The target is a DUF4365 domain-containing protein from Flavobacterium.

Target sequence: MTNRNPNIKTEFQGVRFVQGVVQDNHSIFQNLSRENDQGNDCYIEFVRNGLATNYGIFVQIKSGDSYKDSLGYKFTADKAHLEYWNQGLNLTVGIVFDPEIKKAFWVDVTSYLTSRPDIFTQSYHTIRVDKANEFSEATFPAFIEYCFSFRQLFSSYEKFGRALEWFANIDNSSMDILDKVST

Starting nanobody, numbered sequentially along the chain: QVQLQESGGGLVQAGGSLRLSCAASGQTFSILMMGWFRQAPGKEREFVALIFWISGSAYYADSVQGRFTISRDNAETTVYLQMNSLKPEDTAVYYCAAQDVSRGTSGFTYHYWGQGTQVTVSS

Folding the sequences together gives this model.
């Protein structure tokens, strides 16, 4: 198929690479259409020890040379996407695909945004992506362990925070106090 | 705040063994993983091993696979590095590191570092 837009071709290369890694590790890749409009390219559901886990993550994929500079890889997003991801309870991961070397690198967007409330005054923000976070068939088992560890810690944290929020807001019908404590 | 204290370093002959310990103290309940790094004089700090705290799954650099074993003691919030079949090229300052998910992470990055313990392997 003739590529009408070079950026579209590069984006497909990144999505195909990620899909290949996921499927080569027997996990489930779900392409999210643009009708979803939630700012994520795909959902990955993990298969562990041959069994579907019903646990997955949202993924946004950036592909091309514009996501690399002299300091390394970068994951850039506008304020609307950052706010959308920050409000979610699901783990969101950003992936940068480098088409020159056919490699991908990931970053935990959810944890980053939790620690950086200061960036929401910006029109967009750049998150540095460490080369230690290679996203590949070889590193996918470690990536799964990261995501499961995050879920267990986050689930405990969220359950506890919501219980405090419930008790604090019974008289006033307000959740604002617990939201501030939780975030 | 989490504080990391390494111990167990020293001088050992090639082929020998050492066991490093890293005790974590403070607010450790949200530690996701801990790891070991090393830095030889004039070289960059390099990854040695990591362990995921909840699952106990361990991962190693190629240069130490089969010789080093990382393990944990959940009750004491302590990580160990058992180093066997030591070679002169294992000579370095060994650092313990920990990732705290509550501090915001971008993946396999670490928020807390120990001061290091010297391992010297003589020929």
């Amino acid at each position: 198929m003739t590529n009408r837009n070079p950026n579209i071709k590069t984006e497909f290369q990144g999505v195909r690479f990620v899909q290949g890694v996921v499927q080569d590790n027997h996990s489930i890749f779900q392409n999210l259409s643009r009708e979803n409009d939630q700012g994520n390219d795909c959902y990955i559901e993990f298969v562990r020890n041959g069994l579907a886990t019903n646990y997955g993550i949202f993924v946004q994929i950036k592909s091309g040379d514009s996501y690399k500079d002299s300091l390394g890889y970068k994951f850039t997003a506008d304020k609307a996407h950052l706010e959308y991801w920050n409000q979610g309870l699901n783990l969101t991961v950003g992936i940068v695909f480098d088409p020159e070397i056919k490699k991908a690198f990931w970053v935990d967007v959810t944890s980053y945004l939790t620690s950086r409330p200061d960036i929401f005054t910006q029109s967009y923000h750049t998150i540095r992506v460490d080369k230690a976070n290679e996203f590949s068939e070889a590193t996918f088992p470690a990536f799964i362990e990261y995501c499961f560890s995050f879920r267990q810690l986050f689930s405990s944290y969220e359950k506890f925070g919501r219980a405090l929020e419930w008790f604090a807001n019974i008289d006033n019908s307000s959740m604002d106090i617990l939201d501030k404590v939780s975030t | 705040q989490v504080q990391l204290q390494e111990s167990g370093g020293g001088l050992v002959q090639a082929g020998g063994s050492l066991r490093l310990s890293c005790a974590a103290s403070g607010q450790t309940f949200s530690i996701l993983m801990m790891g070991w790094f090393r830095q030889a004089p004039g070289k960059e700090r390099e990854f040695v091993a990591l362990i995921f705290w909840i699952s106990g799954s361990a991962y190693y650099a190629d240069s130490v696979q089969g010789r080093f074993t990382i393990s944990r003691d959940n009750a004491e919030t302590t990580v160990y590095l058992q180093m066997n079949s030591l070679k002169p090229e294992d000579t370095a300052v060994y650092y313990c590191a920990a990732q705290d998910v509550s501090r915001g992470t971008s993946g396999f990055t670490y928020h807390y570092w120990g001061q290091g313990t010297q391992v010297t392997v003589s020929s």

All structures and binding effects here were predicted by computation, not measured.

## Round 1: S55H + Q99V + S106I

The S55H + Q99V + S106I variant was predicted to perform far worse than the template, the best design so far, and could not be placed reliably on the target. Binder Ser55 in CDR2 had hydrogen-bonded to target Glu145, while in CDR3 Gln99 had grazed target Tyr146 and Ser106 had rested against target Val107. Losing the serine's hydrogen bond may have mattered, but no mutation could be singled out.

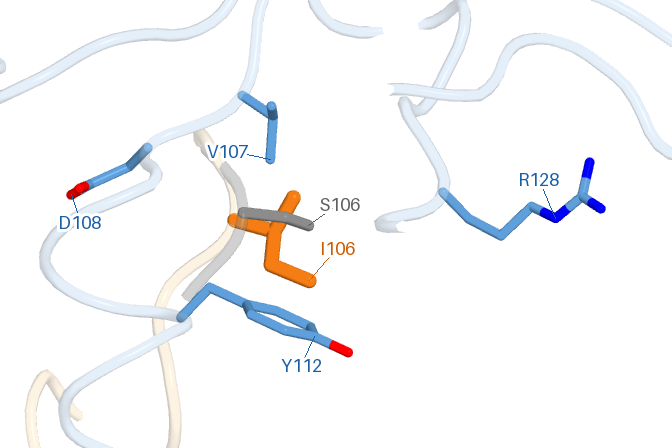
S106I near target Val107, Asp108 and Tyr112, with the old side chain gray, the new one orange and target residues blue. The close-ups each come from a single predicted structure, whose polar contacts are dashed; the text follows the consensus of the predictions, so the two can differ.

## Round 2: S106Y

Binding of the S106Y variant was computed to be about equivalent to the template's. The tyrosine kept the backbone hydrogen bond to target Asn133, left Val107, and reached a target helix, lying against Tyr112 and hydrogen-bonding to Ser115. There was evidently room for a ring, but the exchange brought no clear gain and was not kept.

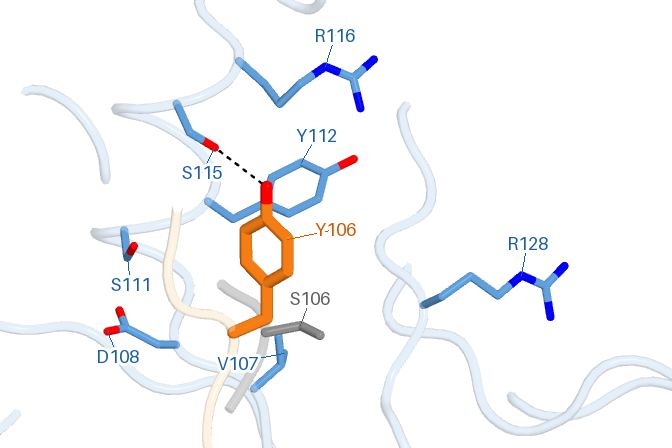
S106Y near target Val107, Tyr112 and Ser115.

## Round 3: F29L + F52Y + F108L

For F29L + F52Y + F108L, the predicted verdict was strongly detrimental, with no dependable binding mode. Binder Phe29 in CDR1 had contacted target Tyr157, Phe52 in CDR2 had covered Glu145 and Tyr146, and Phe108 in CDR3 had met Trp106, Asn133, Ala142 and Tyr146. The leucines offered less surface, and the new hydroxyl at 52 may have been awkward to bury.

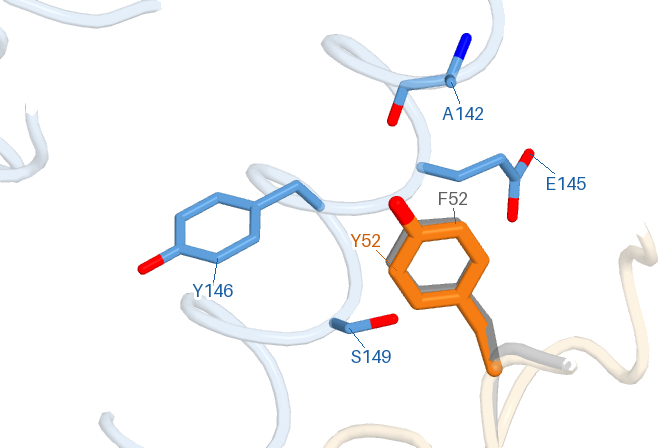
F52Y, overlaid on the template's pose, near target Ala142, Glu145 and Tyr146.

## Round 4: L32Y + V101S + G104N

Compared with the template, L32Y + V101S + G104N was predicted to reduce affinity sharply, leaving no credible complex. Binder Leu32 had nestled among target Tyr146, Ser149, Phe150 and Leu153, with Val101 sharing Phe150 and Leu153. Gly104 had only skimmed the helix around target Tyr112. Tyrosine could have crowded the hydrophobic patch, while serine would have covered it poorly.

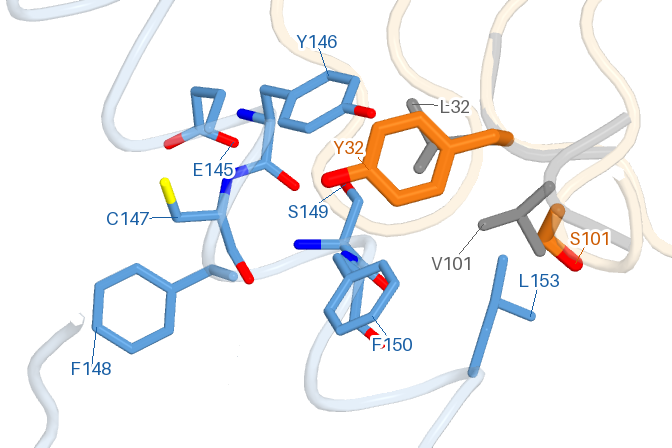
L32Y and V101S, overlaid on the template's pose, near target Tyr146, Phe150 and Leu153.

## Round 5: I54L + Y59Q + T105I

With I54L + Y59Q + T105I present, the binder's hold was expected to loosen greatly, and its position became uncertain. Binder Ile54 had leaned on target Gln152 and Leu153, Tyr59 on Pro141 and Ala142, and Thr105 on Asp108 and Ser111. Possible costs included trading a flat ring for a flexible amide at 59 and removing a hydroxyl from polar surroundings at 105.

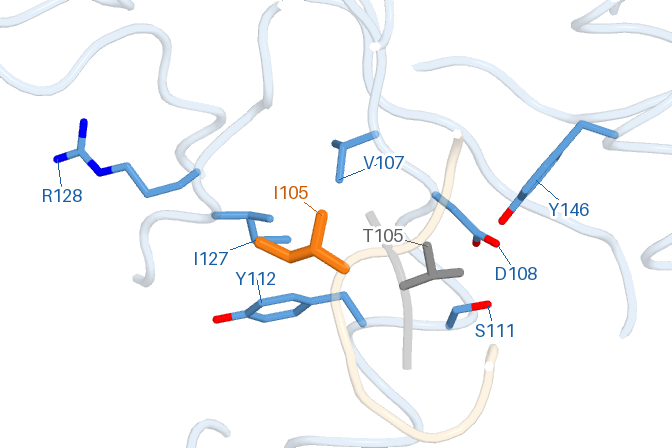
T105I near target Asp108, Ser111 and Tyr112.

## Round 6: Y59F

Judged against the template, Y59F conferred improved predicted binding and was carried forward. The CDR2 ring stayed on target Pro141 and Ala142 and now also met Glu145. Elsewhere, binder Ser106 stopped packing against target Val107, as did binder Phe108 against Asn133. Proline and alanine offer a largely nonpolar surface, so shedding the hydroxyl probably let the ring settle more comfortably.

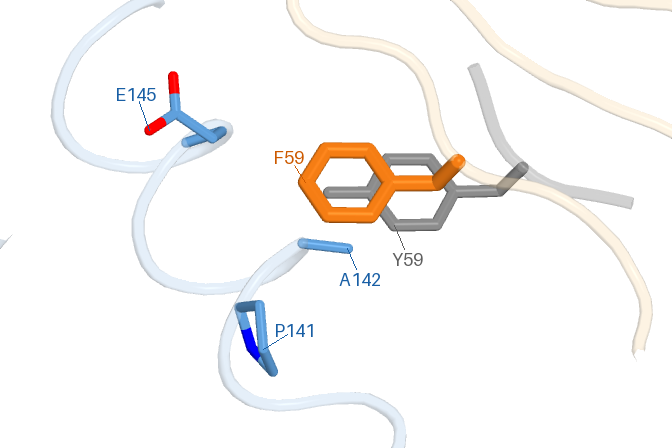
Y59F near target Pro141, Ala142 and Glu145.

## Round 7: F29S + S55Y + F108Y

The F29S + S55Y + F108Y variant performed better in the predictions and became the template. Binder Tyr55 gave up the serine's hydrogen bond to target Glu145 but spread across Arg48, Phe148, Ser149 and Gln152. Ser29 merely brushed target Leu153, where phenylalanine had contacted Tyr157 and Phe160. Tyr108 kept target Trp106 and the backbone hydrogen bond to Asn133, and traded Ala142 and Tyr146 for packing against Asn133.

The broad footprint at 55 was a plausible source of the gain, although it was not isolated. Neither Phe29 nor the hydrogen bond from Ser55 was indispensable in this combination.

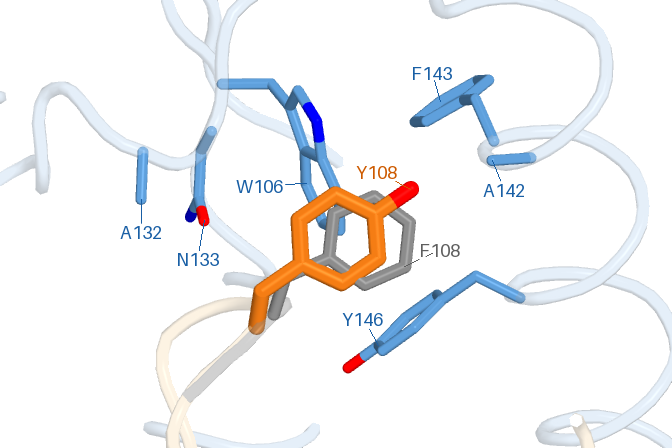
F108Y near target Trp106, Asn133, Ala142 and Tyr146.

## Round 8: S30W + S102E + G104D

Binding of S30W + S102E + G104D was computed to be much worse, and no convincing complex emerged. Binder Ser30 had grazed target Leu153, Ser102 had rested on Tyr157, and Gly104 had skimmed Ser111 and Ser115. A bulky indole and new negative charges may have fitted poorly beside these uncharged residues.

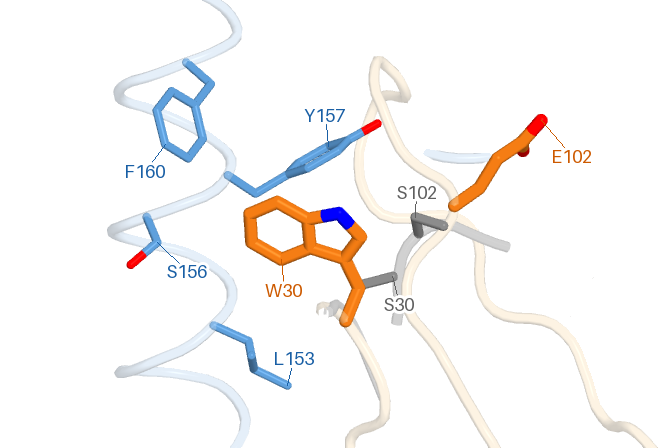
S30W and S102E, overlaid on the template's pose, near target Leu153, Tyr157 and Phe160.

## Round 9: F52P

The predicted verdict on F52P was severely detrimental, with no reliable placement on the target. Binder Phe52 had lain across target Ala142, Glu145 and Tyr146. Proline could not span that stretch of helix and may also have distorted the start of CDR2. Since it acted alone, this mutation marked 52 as a sensitive position.

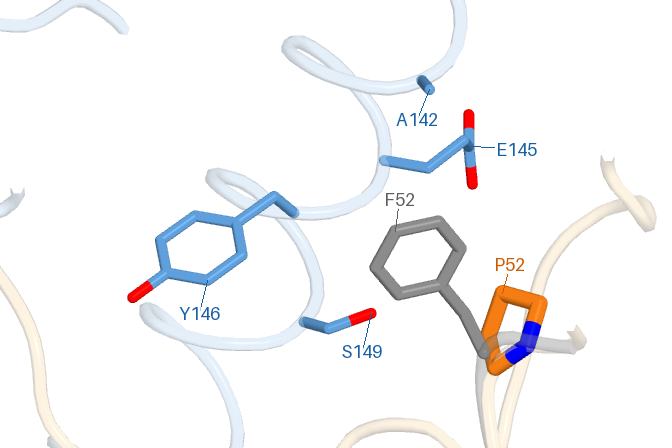
F52P, overlaid on the template's pose, near target Ala142, Glu145 and Tyr146.

## Round 10: F52D + T105D + Y108W

F52D + T105D + Y108W was predicted to lower affinity drastically, and the binding mode was left unresolved. Aspartate at 52 replaced the ring with a negative charge beside target Glu145, a likely repulsion. Binder Thr105 had shared a backbone hydrogen bond with target Tyr112, and Tyr108 had fitted against Trp106 and Asn133. The added charge at 105 or bulk at 108 could also have contributed.

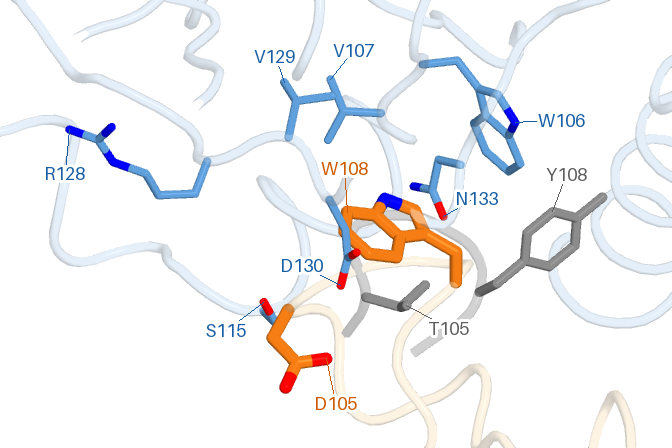
Y108W and T105D, overlaid on the template's pose, near target Trp106, Arg128 and Asn133.

## Round 11: F59M

With F59M, the binder's hold was expected to weaken greatly, and no trustworthy complex was obtained. Binder Phe59 had covered target Pro141, Ala142 and Glu145. Methionine is also hydrophobic, so the result suggested that this site needed the flat, rigid shape of a ring.

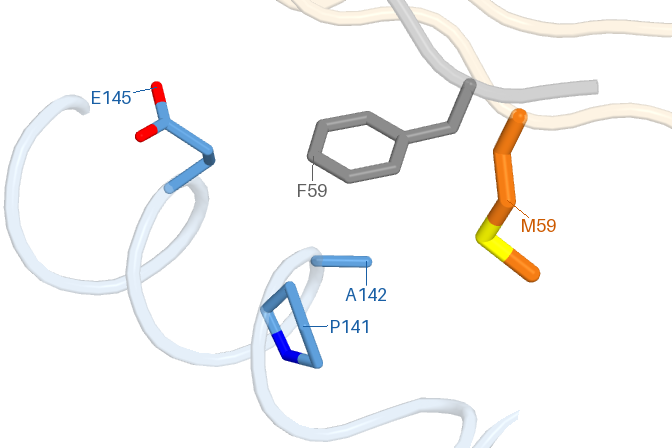
F59M near target Pro141, Ala142 and Glu145.

## Round 12: I54V + Y55G + S57V

Against the template, I54V + Y55G + S57V gave greatly diminished predicted binding and no settled orientation. Valine shortened binder Ile54, which had reached target Gln152 and Leu153, and glycine removed the ring lying over Arg48 and Phe148. Val57 could not reproduce the serine's hydrogen bond to target Glu145. CDR2 had probably lost both packing and polar anchoring.

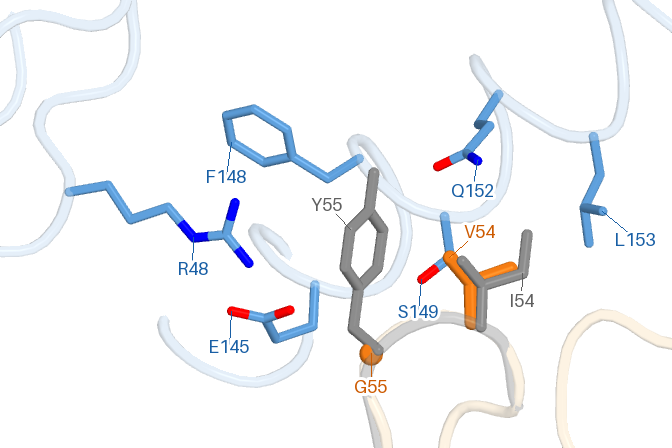
Y55G and I54V near target Arg48, Phe148, Gln152 and Leu153.

## Round 13: Y55I + S57I + S106Y

The Y55I + S57I + S106Y variant performed far worse in the predictions and could not be positioned with confidence. The isoleucines removed binder Tyr55's broad ring and Ser57's hydroxyl partner for target Glu145. Binder Ser106 had made backbone hydrogen bonds to target Asp108 and Asn133. Because S106Y had been neutral on an earlier template, the CDR2 mutations were the likelier cause.

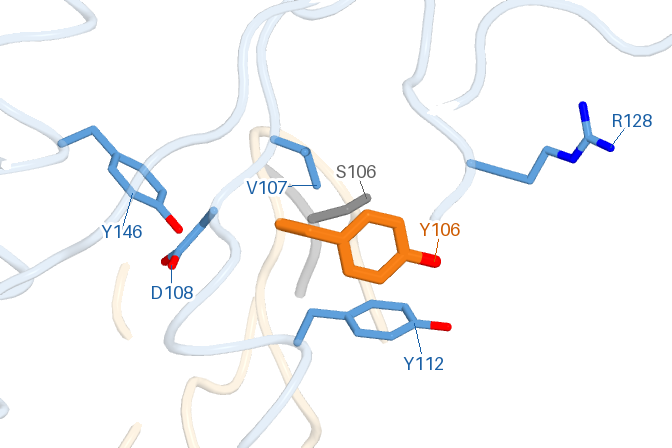
S106Y near target Val107, Asp108 and Tyr112.

## Round 14: V101L + G104Q + S106Y

Binding of V101L + G104Q + S106Y was computed to be worse than the template's. Binder Leu101 kept valine's partners, target Phe150 and Leu153, while Gln104 pressed against Tyr112, Ser115 and Arg116, a region glycine had only skimmed. Tyr106 met target Val107 and Tyr112 and held the backbone hydrogen bond to Asn133, but lost the one to Asp108.

Meanwhile, binder Tyr55 slipped off target Arg48. A bulkier CDR3 may have shifted the whole nanobody, though the contacts did not clearly explain the decline.

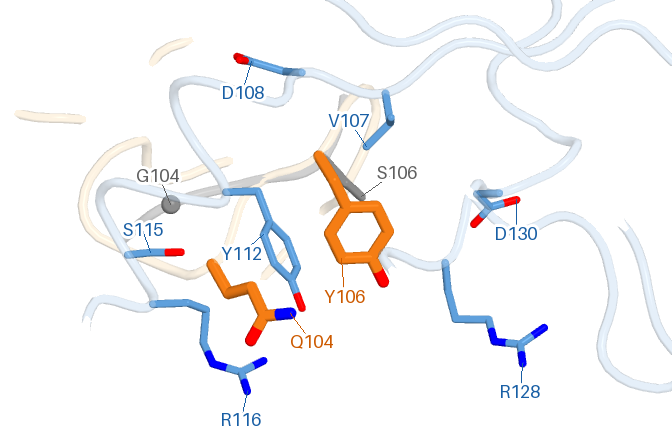
S106Y and G104Q near target Tyr112, Ser115 and Arg116.

## Round 15: S30L + W53R + S106Y

For S30L + W53R + S106Y, the predicted verdict was beneficial, and all three mutations entered the template. Binder Leu30 reached target Tyr157, whereas serine had only brushed Leu153. Arg53 lightly touched target Leu153, replacing a tryptophan with no consistent contact. Tyr106 lay against target Ser111 and Tyr112 and hydrogen-bonded to Ser115, keeping the backbone bond to Asn133 but not to Asp108.

Nearby, binder Thr105 exchanged its backbone bond with target Tyr112 for hydrogen bonds to Ser111 and Tyr146, also packing against the latter. Both the new CDR1 contact and the rearranged CDR3 could have helped.

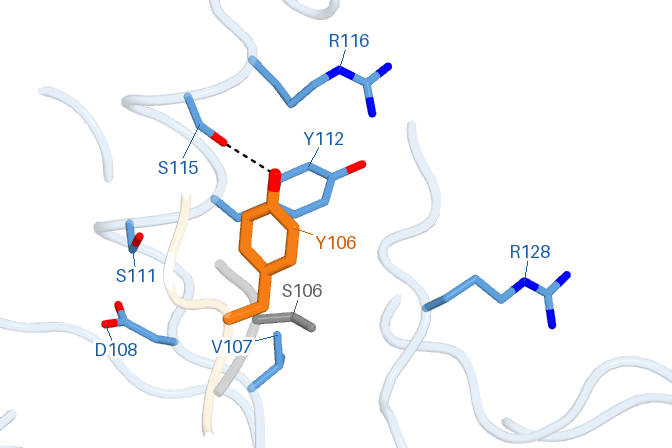
S106Y near target Ser111, Tyr112 and Ser115.

## Round 16: Y108H

Compared with the template, Y108H was predicted to reduce affinity. Histidine touched target Asp130 and Asn133 but lost tyrosine's contact with Trp106 and the backbone hydrogen bond to Asn133. The smaller, more polar ring apparently anchored this part of CDR3 less well.

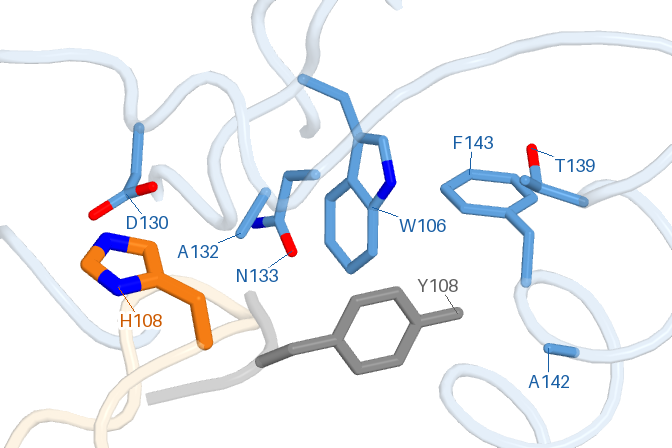
Y108H near target Trp106, Asp130 and Asn133.

## Round 17: Y55F + F59L + Y108E

With Y55F + F59L + Y108E present, the binder's hold was expected to loosen severely, leaving no reliable binding mode. Phe55 lacked the hydroxyl of binder Tyr55, which by now hydrogen-bonded to target Gln152. Leu59 removed the ring over target Pro141, and Glu108 replaced the one beside Trp106 with a charge. The latter two echoed F59M and Y108H, so the cost of Y55F itself remained unknown.

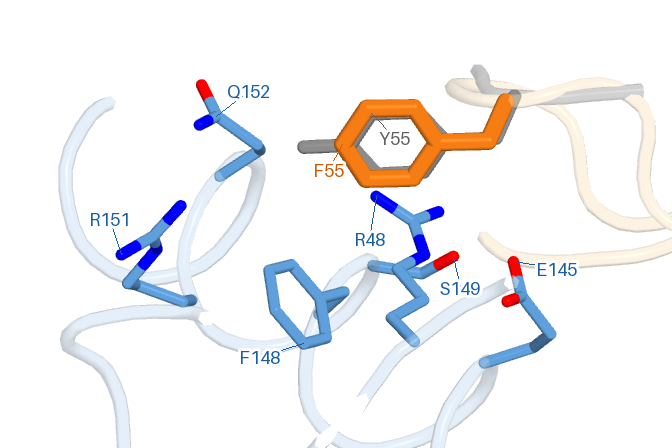
Y55F, overlaid on the template's pose, near target Arg48, Phe148 and Gln152.

## What the predictions favor

The best design came from round 15 and carried F29S + S30L + W53R + S55Y + Y59F + S106Y + F108Y. It was predicted to bind far better than the starting nanobody, with moderate confidence in the modelled interface.

Final sequence: QVQLQESGGGLVQAGGSLRLSCAASGQTSLILMMGWFRQAPGKEREFVALIFRIYGSAFYADSVQGRFTISRDNAETTVYLQMNSLKPEDTAVYYCAAQDVSRGTYGYTYHYWGQGTQVTVSS

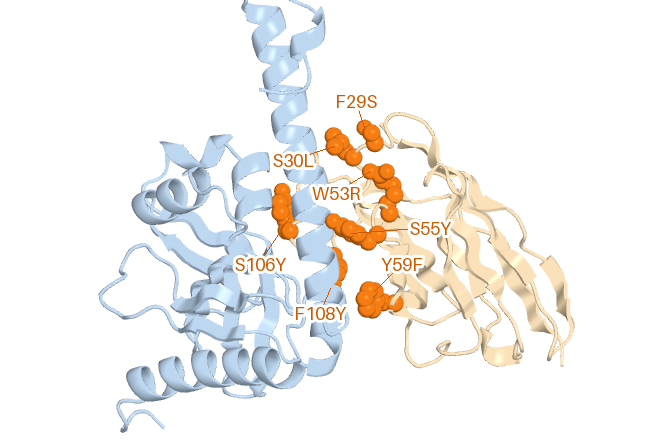
The final complex, with the target pale blue, the binder pale orange and side chains that differ from the start shown as orange spheres.

The predictions favored broad hydrophobic coverage of the target's helical surface from Pro141 to Tyr157. Single mutations gave the firmest evidence there for binder Phe59, which beat tyrosine and methionine over target Pro141 and Ala142, and for Phe52 against Glu145 and Tyr146. With less direct support, aliphatic binder residues at 32, 54 and 101 suited the patch around target Leu153, and Leu30 suited Tyr157. Binder Tyr55 combined ring packing with a hydrogen bond to target Gln152, while Ser57 supplied a small polar partner for Glu145.

In CDR3, the predictions favored phenylalanine or tyrosine at 108 beside target Trp106, with backbone hydrogen bonds to Asn133 preserved. Binder Thr105 and Tyr106 offered hydroxyls to the target helix carrying Ser111 and Ser115, although Tyr106 alone had been neutral.

The clearest things to avoid were losing the ring at binder 52 or 59 and putting histidine at 108. Combinations that added acidic residues, enlarged Gly104 or made position 57 hydrophobic were also predicted to bind worse, though those effects were never separated from accompanying mutations.